# Side-chain edits in a minibinder against 3-oxoacyl-[acyl-carrier protein] reductase

The target was 3-oxoacyl-[acyl-carrier protein] reductase from leotiomyceta.

Target sequence: MPNKHYDTLNDLTLEVTNTTFLINTFGPFFLTQALMPNILAADEPRHIAVMSSRVGSIADNSSGGAYAYRASKTAVNSIFKNMAVELKEKQVVVSMLHPGFTKTGLDPDIWKMEEAVEADEAASKLWQLLKSKGVDDTGKFWHREGMELPW

Starting binder sequence: MDEKIFEKIREDYEKAKEKGYKVKFAPEGGVLLFKNGKAYLFLFSNPEDIEDMLAPLAKLEPEE

Computed backbone of the complex, before any changes:
Amino acid sequence: MPNKHYDTLNDLTLEVTNTTFLINTFGPFFLTQALMPNILAADEPRHIAVMSSRVGSIADNSSGGAYAYRASKTAVNSIFKNMAVELKEKQVVVSMLHPGFTKTGLDPDIWKMEEAVEADEAASKLWQLLKSKGVDDTGKFWHREGMELPW
Amino acid sequence: MDEKIFEKIREDYEKAKEKGYKVKFAPEGGVLLFKNGKAYLFLFSNPEDIEDMLAPLAKLEPEE
């Protein structure tokens, strides 16, 4: 979170907020929009996965803070959920992901129940998760380990 | 953004191409992968997220 020390109730600016949403929320949407012809040209089913964060869950928010970051991840979930609803008839599976923590980013004080894993293991789990999803699974928020996360 | 993570991403991207994946990299935050006629689009906002998606491709055997 490149702007962590500015992302507080007292210090958040409009400029930091706009940049956060551009990167986390609108960038993914517009890139997907631009690539839609390439996606739809492929065989069914097609897959779109957006890297979101458990921090963007409204239901799971107990710690507060990170105003722009949390809101931007909540917003990207909303955008891609809406996209999932609309693209289901075109056999496009849309998944929102929380990738968890990796060995290179291990922080022992992150008090989540999940364990940090090697980057190769994390990536393998994400691939297996995505390959296991079909059209009936579209529009859901997934932990790397396969459990569904609340909005 | 850390230049080391970009170099690793580029290396894993090239290894995936050597294994027969067709890959399109969008530096704005996406990787579009074609494998066996199917498409997978990954959207990210953090360079480490890119590596998490690409590293398995560098290590997977191509499907026939």

All structures were computed rather than measured, and every verdict on binding is a prediction drawn from a modelled interface.

## The third strand and the adjoining loop

The first mutant changed binder tyrosine 40 to leucine and aspartate 52 to glycine, and predicted binding favored its parent, the starting design. Tyr40, on the third strand, had rested against target His47 and Trp127, while Asp52, on the second helix, had only grazed target Ala119 and Ala123. The mutant could not be placed reliably. Either the lost ring or a helix loosened by glycine could have been responsible.

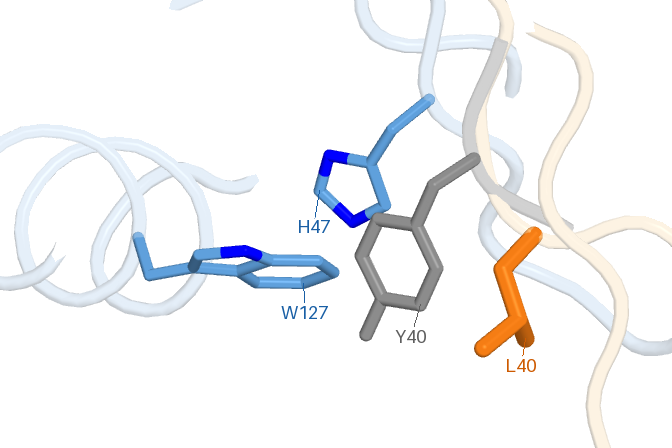
Tyrosine 40 to leucine, overlaid on the parent's pose beside target His47 and Trp127, with the old side chain gray, the new one orange and target residues blue. Only one of the repeated predictions is pictured each time, with dashes for its possible hydrogen bonds; only those that persist from model to model count as bonds in the text.

The mutant with lysine 38 to tyrosine and tyrosine 40 to histidine was predicted to be a weaker binder than the parent. Lys38 had donated a hydrogen bond to the backbone of target Glu44, and His40 offered a smaller, more polar ring than tyrosine. Again no dependable pose emerged, which suggested a role for Tyr40 without isolating it.

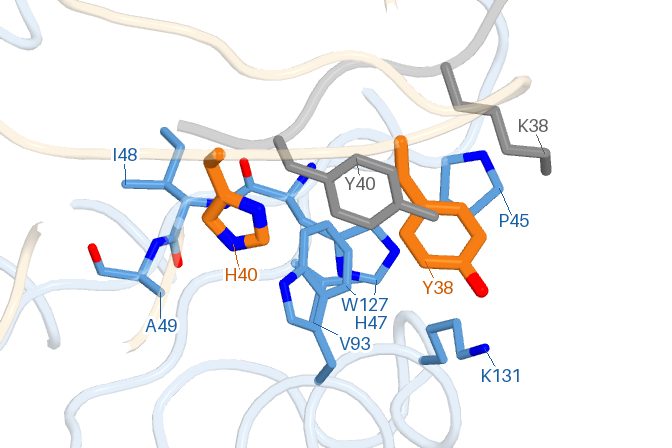
Lysine 38 to tyrosine and tyrosine 40 to histidine, overlaid on the parent's pose near target Pro45, His47 and Trp127.

Changing leucine 33 to methionine and phenylalanine 44 to asparagine was expected to leave affinity about the same, and the parent was kept. Met33 still lay against target Trp127, and Asn44 against target Met51. The pose shifted, parting binder Ala26 from target Leu31 while bringing binder Phe6, Met53 and Leu60 onto target Phe30, Pro99 and Trp127, respectively. Gains and losses may have balanced.

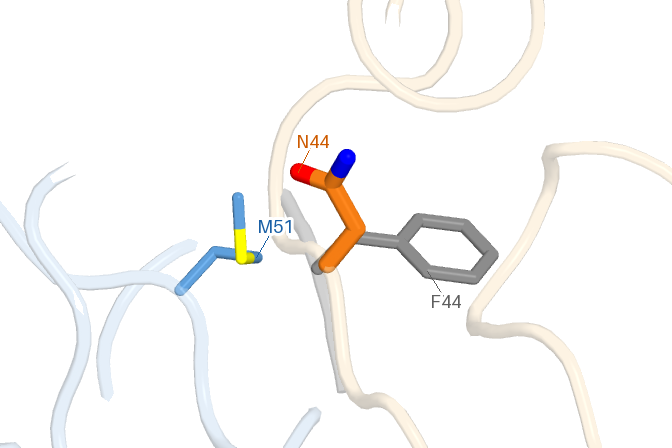
Phenylalanine 44 to asparagine, beside target Met51.

## The helices and loops

When serine 45 to aspartate was combined with proline 56 to phenylalanine, predicted binding improved greatly, and the mutant became the parent. In the loop, Ser45 had formed hydrogen bonds with target Asn24 and Lys73; Asp45 instead made a salt bridge with that lysine. Pro56 had touched target Ala123, whereas Phe56 spread across target Ala123, Ser124 and Trp127. Charge pairing, broader nonpolar burial and the removal of a proline from the second helix could all have contributed.

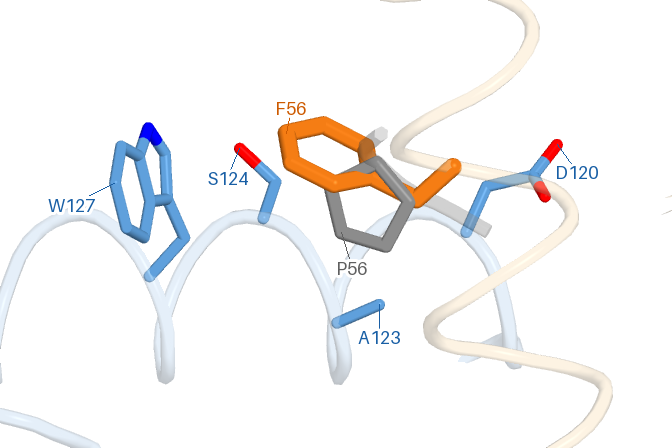
Proline 56 to phenylalanine, near target Asp120, Ala123, Ser124 and Trp127.

Carrying arginine 10 to lysine and glutamate 63 to asparagine, the modelled complex appeared more stable than the parent's, and both edits were retained. Neither position, one in the first helix and one in the tail, held a steady target contact before or after. Neighboring Glu64 gained a hydrogen bond from its backbone to target Lys131, so the benefit may have been indirect.

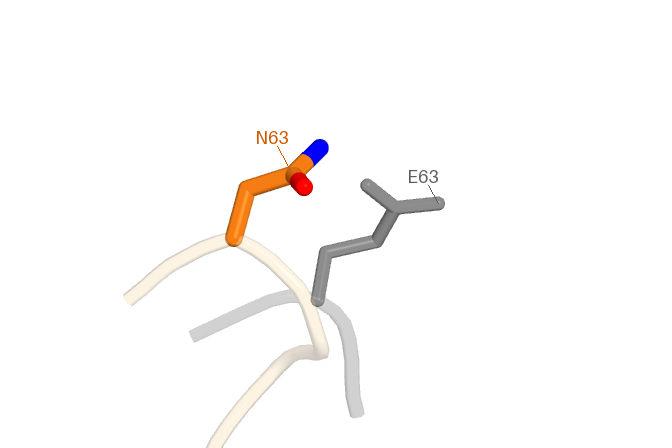
Glutamate 63 to asparagine, with no target residue near enough to draw.

Against a mutant with leucine 33 to arginine and asparagine 36 to lysine, the parent held a large advantage in predicted binding. Arg33 still met target Trp127, and position 36 still only brushed target Asp43. However, binder Phe34 left target Asn38, and the tail's hydrogen bond disappeared. Since methionine had been tolerated at position 33, a charge there was a plausible liability.

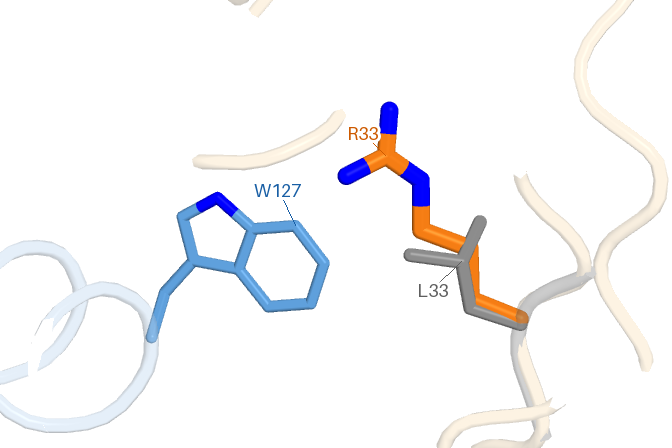
Leucine 33 to arginine, beside target Trp127.

The mutant with phenylalanine 44 to isoleucine and phenylalanine 56 to tyrosine was computed to be a far weaker binder than the parent. It adopted a different pose, in which position 44 moved from target Met51 to target Ile23, Gly27, Pro28 and Leu31, and Tyr56 had no steady partner. Branching near the loop's backbone, or a hydroxyl added to a packed ring, may have disfavored the earlier arrangement.

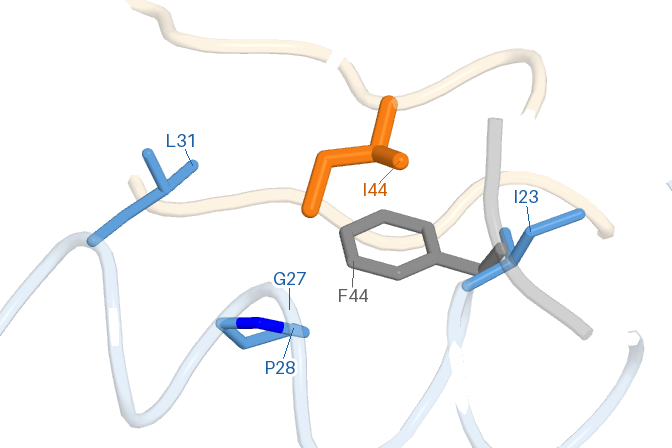
Phenylalanine 44 to isoleucine, with the parent overlaid on the new pose near target Ile23, Gly27, Pro28 and Leu31.

Changing isoleucine 50 to valine and aspartate 52 to asparagine was expected to raise affinity, and this mutant became the parent. Position 50 had no steady target contact in either form, and Asn52 touched target Ala119 as the parent's aspartate had. Elsewhere, binder Leu32 gained packing against target Leu35. A neutral amide may have been cheaper to bury partly than a carboxylate, although the contacts did not settle the cause.

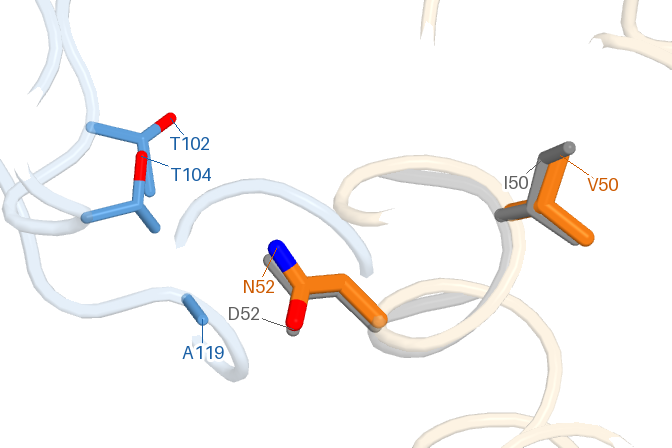
Isoleucine 50 to valine and aspartate 52 to asparagine, near target Thr102, Thr104 and Ala119.

## The paired strand and its flanks

With asparagine 36 to arginine and leucine 43 to methionine, predicted binding declined. Position 36 stayed at the fringe, by target Asp43. Leu43 had fitted among target Pro28, Leu31, Val50 and Phe80; Met43 lost the phenylalanine contact but kept the backbone hydrogen bonds to target Ala49 and Met51. Binder Leu32 also left target Leu35. Branched leucine probably matched this pocket better than flexible methionine.

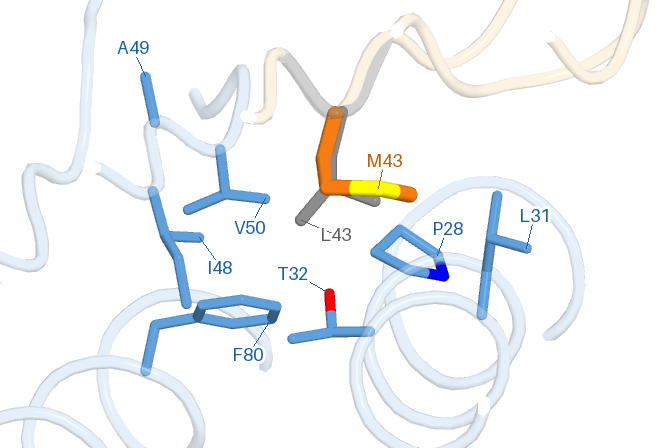
Leucine 43 to methionine, among target Pro28, Leu31, Val50 and Phe80.

Bearing leucine 43 to asparagine and phenylalanine 44 to valine, the complex was predicted to be much less stable than the parent's. No trustworthy pose was found. Asparagine would have put a polar amide into a nonpolar pocket, while valine removed the ring that had covered target Met51 and Leu126.

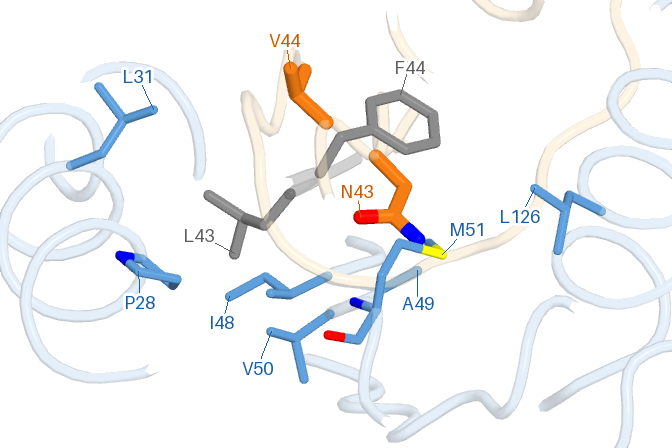
Leucine 43 to asparagine and phenylalanine 44 to valine, overlaid on the parent's pose near target Leu31, Val50, Met51 and Leu126.

For lysine 24 to methionine with phenylalanine 34 to alanine, predicted binding strongly favored the parent. Lys24, on the first strand, had scarcely reached target Asn38, whereas Phe34, on the second, had lain across target Asn38 and Ala42. The mutant's placement was uncertain. Loss of the ring was the more obvious explanation, but the lysine could also have mattered.

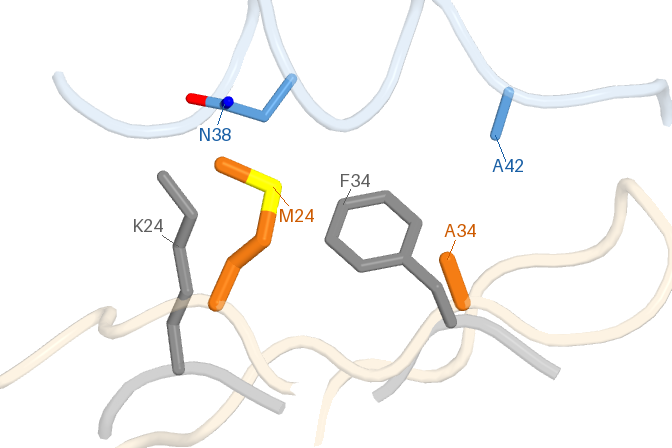
Lysine 24 to methionine and phenylalanine 34 to alanine, overlaid on the parent's pose beside target Asn38 and Ala42.

Reverting aspartate 45 to serine and phenylalanine 56 to proline gave a much weaker predicted binder than the parent. The salt bridge gave way to hydrogen bonds with target Asn24 and Lys73, and Pro56 reached target Asp120 and Ala123 but not Ser124 or Trp127. Binder Leu32, Phe34 and Met53 also lost some packing. This supported the value of the pair without separating its members.

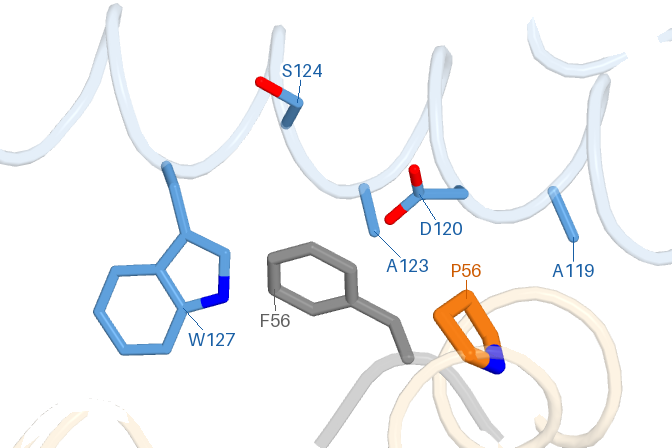
Phenylalanine 56 to proline, near target Asp120, Ala123, Ser124 and Trp127.

Changing leucine 32 to asparagine and leucine 43 to methionine was expected to lower affinity sharply. Asn32 still touched target Leu35, now with a polar side chain, and Met43 again missed target Phe80. Binder Leu33 and Lys35 both parted from target Trp127. The decline exceeded that of the earlier Met43 mutant, suggesting that position 32 preferred a nonpolar residue.

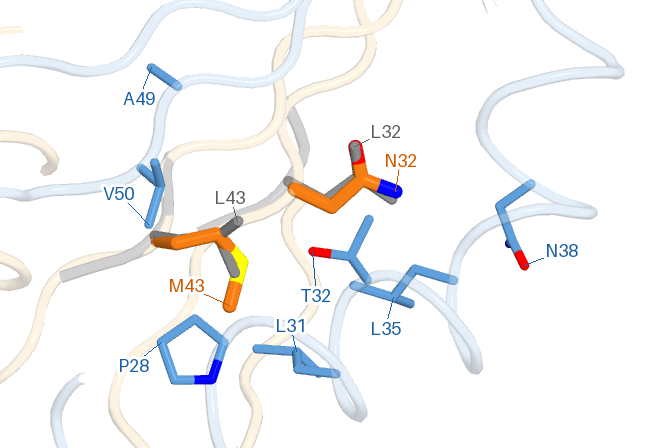
Leucine 32 to asparagine and leucine 43 to methionine, near target Pro28, Leu31, Leu35 and Val50.

## The sheet and the second helix

When glycine 30 to tryptophan accompanied asparagine 52 to leucine, predicted binding fell steeply. Trp30 pressed on target Leu31, which glycine had only skimmed, and position 52 exchanged target Ala119 for target Ala122, Ala123 and Leu126. Although other contacts also formed, binder Ala26, Phe34 and Lys35 lost packing on target Leu31, Ala42 and Trp127, respectively. The added nonpolar bulk may have disturbed the surrounding fit.

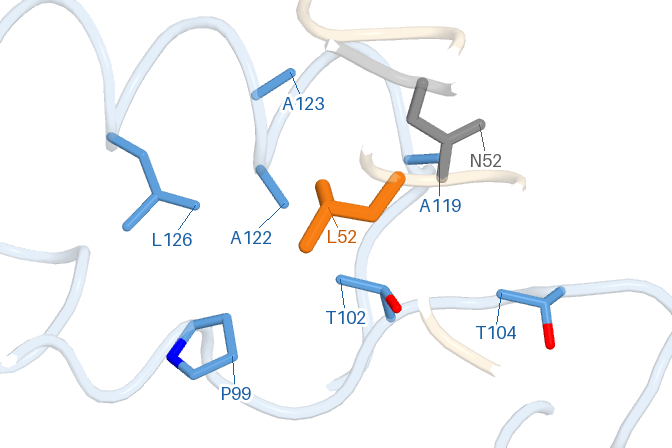
Asparagine 52 to leucine, near target Ala119, Ala122, Ala123 and Leu126.

With lysine 24 to glutamate and leucine 43 to phenylalanine, the modelled complex appeared far less stable than the parent's. Glu24 remained marginal to target Asn38, and Phe43 kept leucine's partners while adding target Thr32. Binder Lys35 and Lys38, however, left target Trp127 and Pro45. Crowding in the pocket or the charge reversal could have been costly; the contacts alone gave no clear answer.

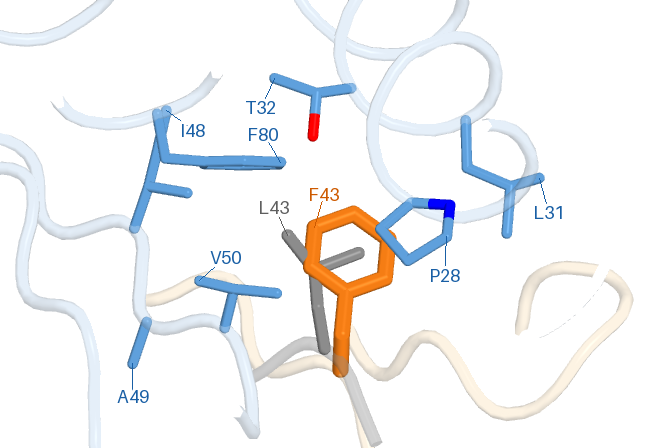
Leucine 43 to phenylalanine, among target Pro28, Leu31, Thr32, Val50 and Phe80.

Compared with a mutant carrying lysine 24 to glycine and leucine 57 to isoleucine, the parent had a wide advantage in predicted binding. Neither original residue had firmly engaged the target in the parent, yet the mutant lacked a credible pose. The cause may have lain within the binder's fold, since glycine tends to loosen strands and isoleucine suits helices less well than leucine.

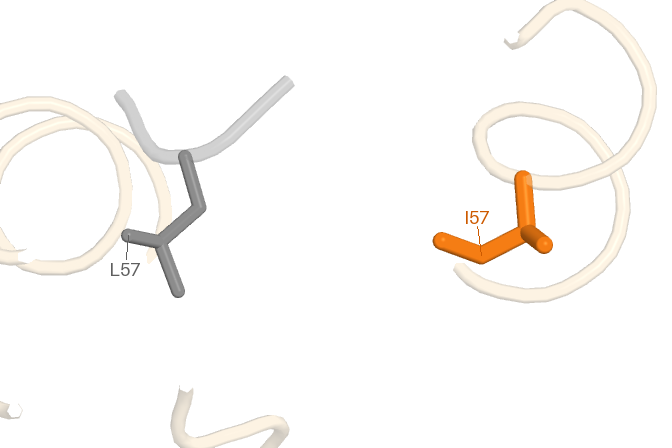
Leucine 57 to isoleucine, overlaid on the parent's pose, with no target residue within drawing range.

The mutant with isoleucine 9 to methionine and glycine 30 to alanine was predicted to bind more strongly than the parent, and replaced it. Position 9, in the first helix, remained without a steady target contact, while Ala30 lightly touched target Leu35 as well as Leu31. Binder Glu28 took over from Ala26 against target Leu31, and binder Leu32 left target Leu35. These exchanges explained little; a firmer strand or better internal packing was possible.

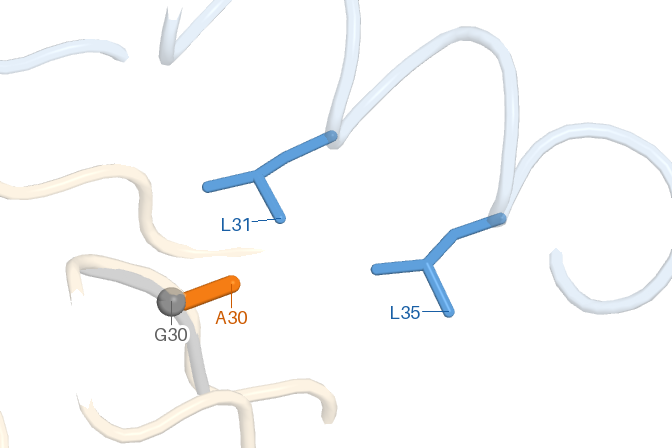
Glycine 30 to alanine, beside target Leu31 and Leu35.

Changing alanine 39 to glutamate and glutamate 64 to leucine was expected to reduce affinity greatly. Glu39 kept the backbone pairing with target His47, touched target Ala42 and formed a hydrogen bond to the backbone of target Ile39. The pose shifted, however, and binder Phe34 lost target Asn38 and Ala42, perhaps displaced by the longer side chain. Leu64 also gave up the backbone hydrogen bond to target Lys131.

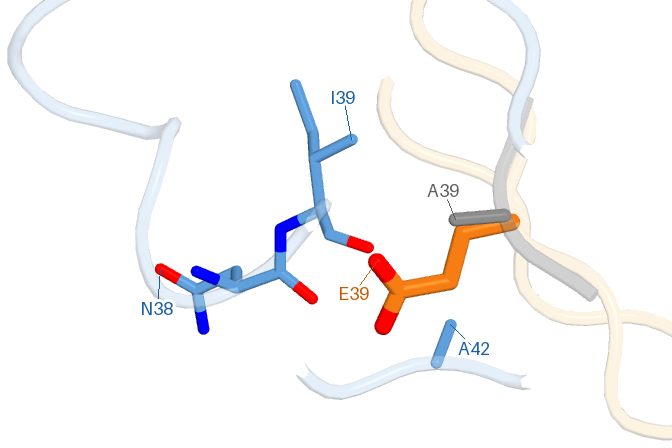
Alanine 39 to glutamate, near target Asn38, Ile39 and Ala42.

After alanine 30 to methionine was paired with asparagine 52 to leucine, the predicted outcome for binding was a large decline. Met30 settled against target Leu31 and Leu35, and Leu52 again reached target Ala122, Ala123 and Leu126. Meanwhile binder Glu28 left target Leu31, and binder Leu33 and Lys35 left target Trp127. New local packing seemed to come at the expense of existing contacts, but both Leu52 mutants also enlarged position 30, so neither edit could be singled out.

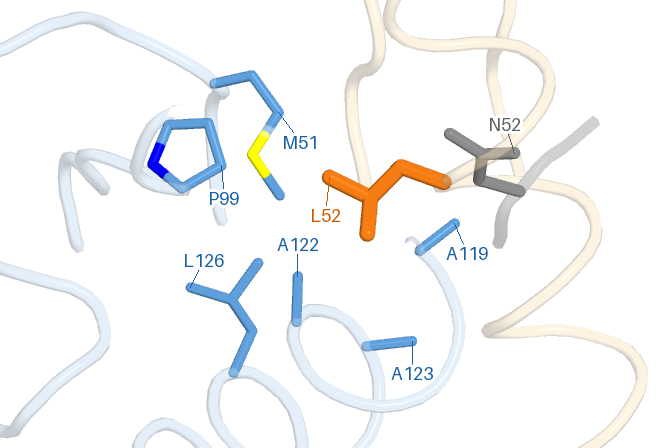
Asparagine 52 to leucine, with the parent overlaid on the new pose near target Ala119, Ala122, Ala123 and Leu126.

## The interface as a whole

The best design was the mutant that introduced Met9 and Ala30, which also inherited Lys10, Asp45, Val50, Asn52, Phe56 and Asn63. It was predicted to bind far better than the starting design, and its interface was modelled with confidence.

Final binder sequence: MDEKIFEKMKEDYEKAKEKGYKVKFAPEGAVLLFKNGKAYLFLFDNPEDVENMLAFLAKLEPNE

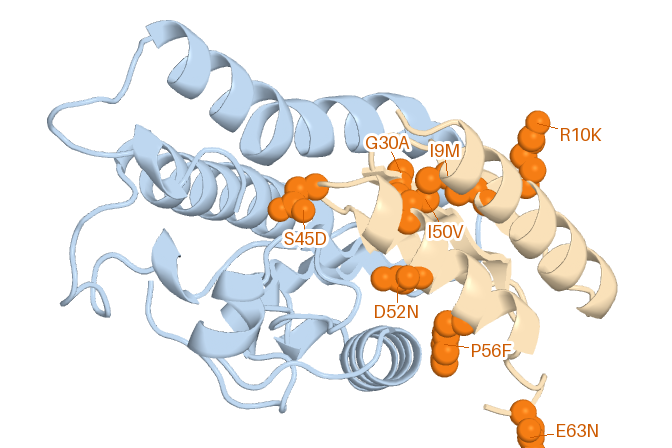
The whole final complex, with the target pale blue, the binder pale orange and side chains that differ from the start as orange spheres.

The predictions favored a binder strand whose Ala39, Leu41 and Leu43 paired through the backbone with target His47, Ala49 and Met51. Along it, they favored a small residue at 39, tyrosine at 40 and leucine at 43, where every mutant with a polar, unbranched or aromatic replacement fared worse. Binder Leu41 and Phe42 supplied further nonpolar packing but were never varied.

Around this strand, the models preferred aspartate at 45, facing target Lys73, together with phenylalanine at 56, against target Ala123, Ser124 and Trp127. They also favored nonpolar residues at binder positions 32 and 33, an aromatic ring at 34, a small side chain at 30 and a neutral amide at 52.

The changes to avoid, on these predictions, were a positive charge at 33, isoleucine or valine at 44, bulk at 30 combined with leucine at 52, and possibly any replacement of binder Lys24. Because edits always came in pairs, each single-position preference remained an inference. Larger side chains often gained local contacts in mutants that fared worse overall, several of which had lost packing on target Trp127.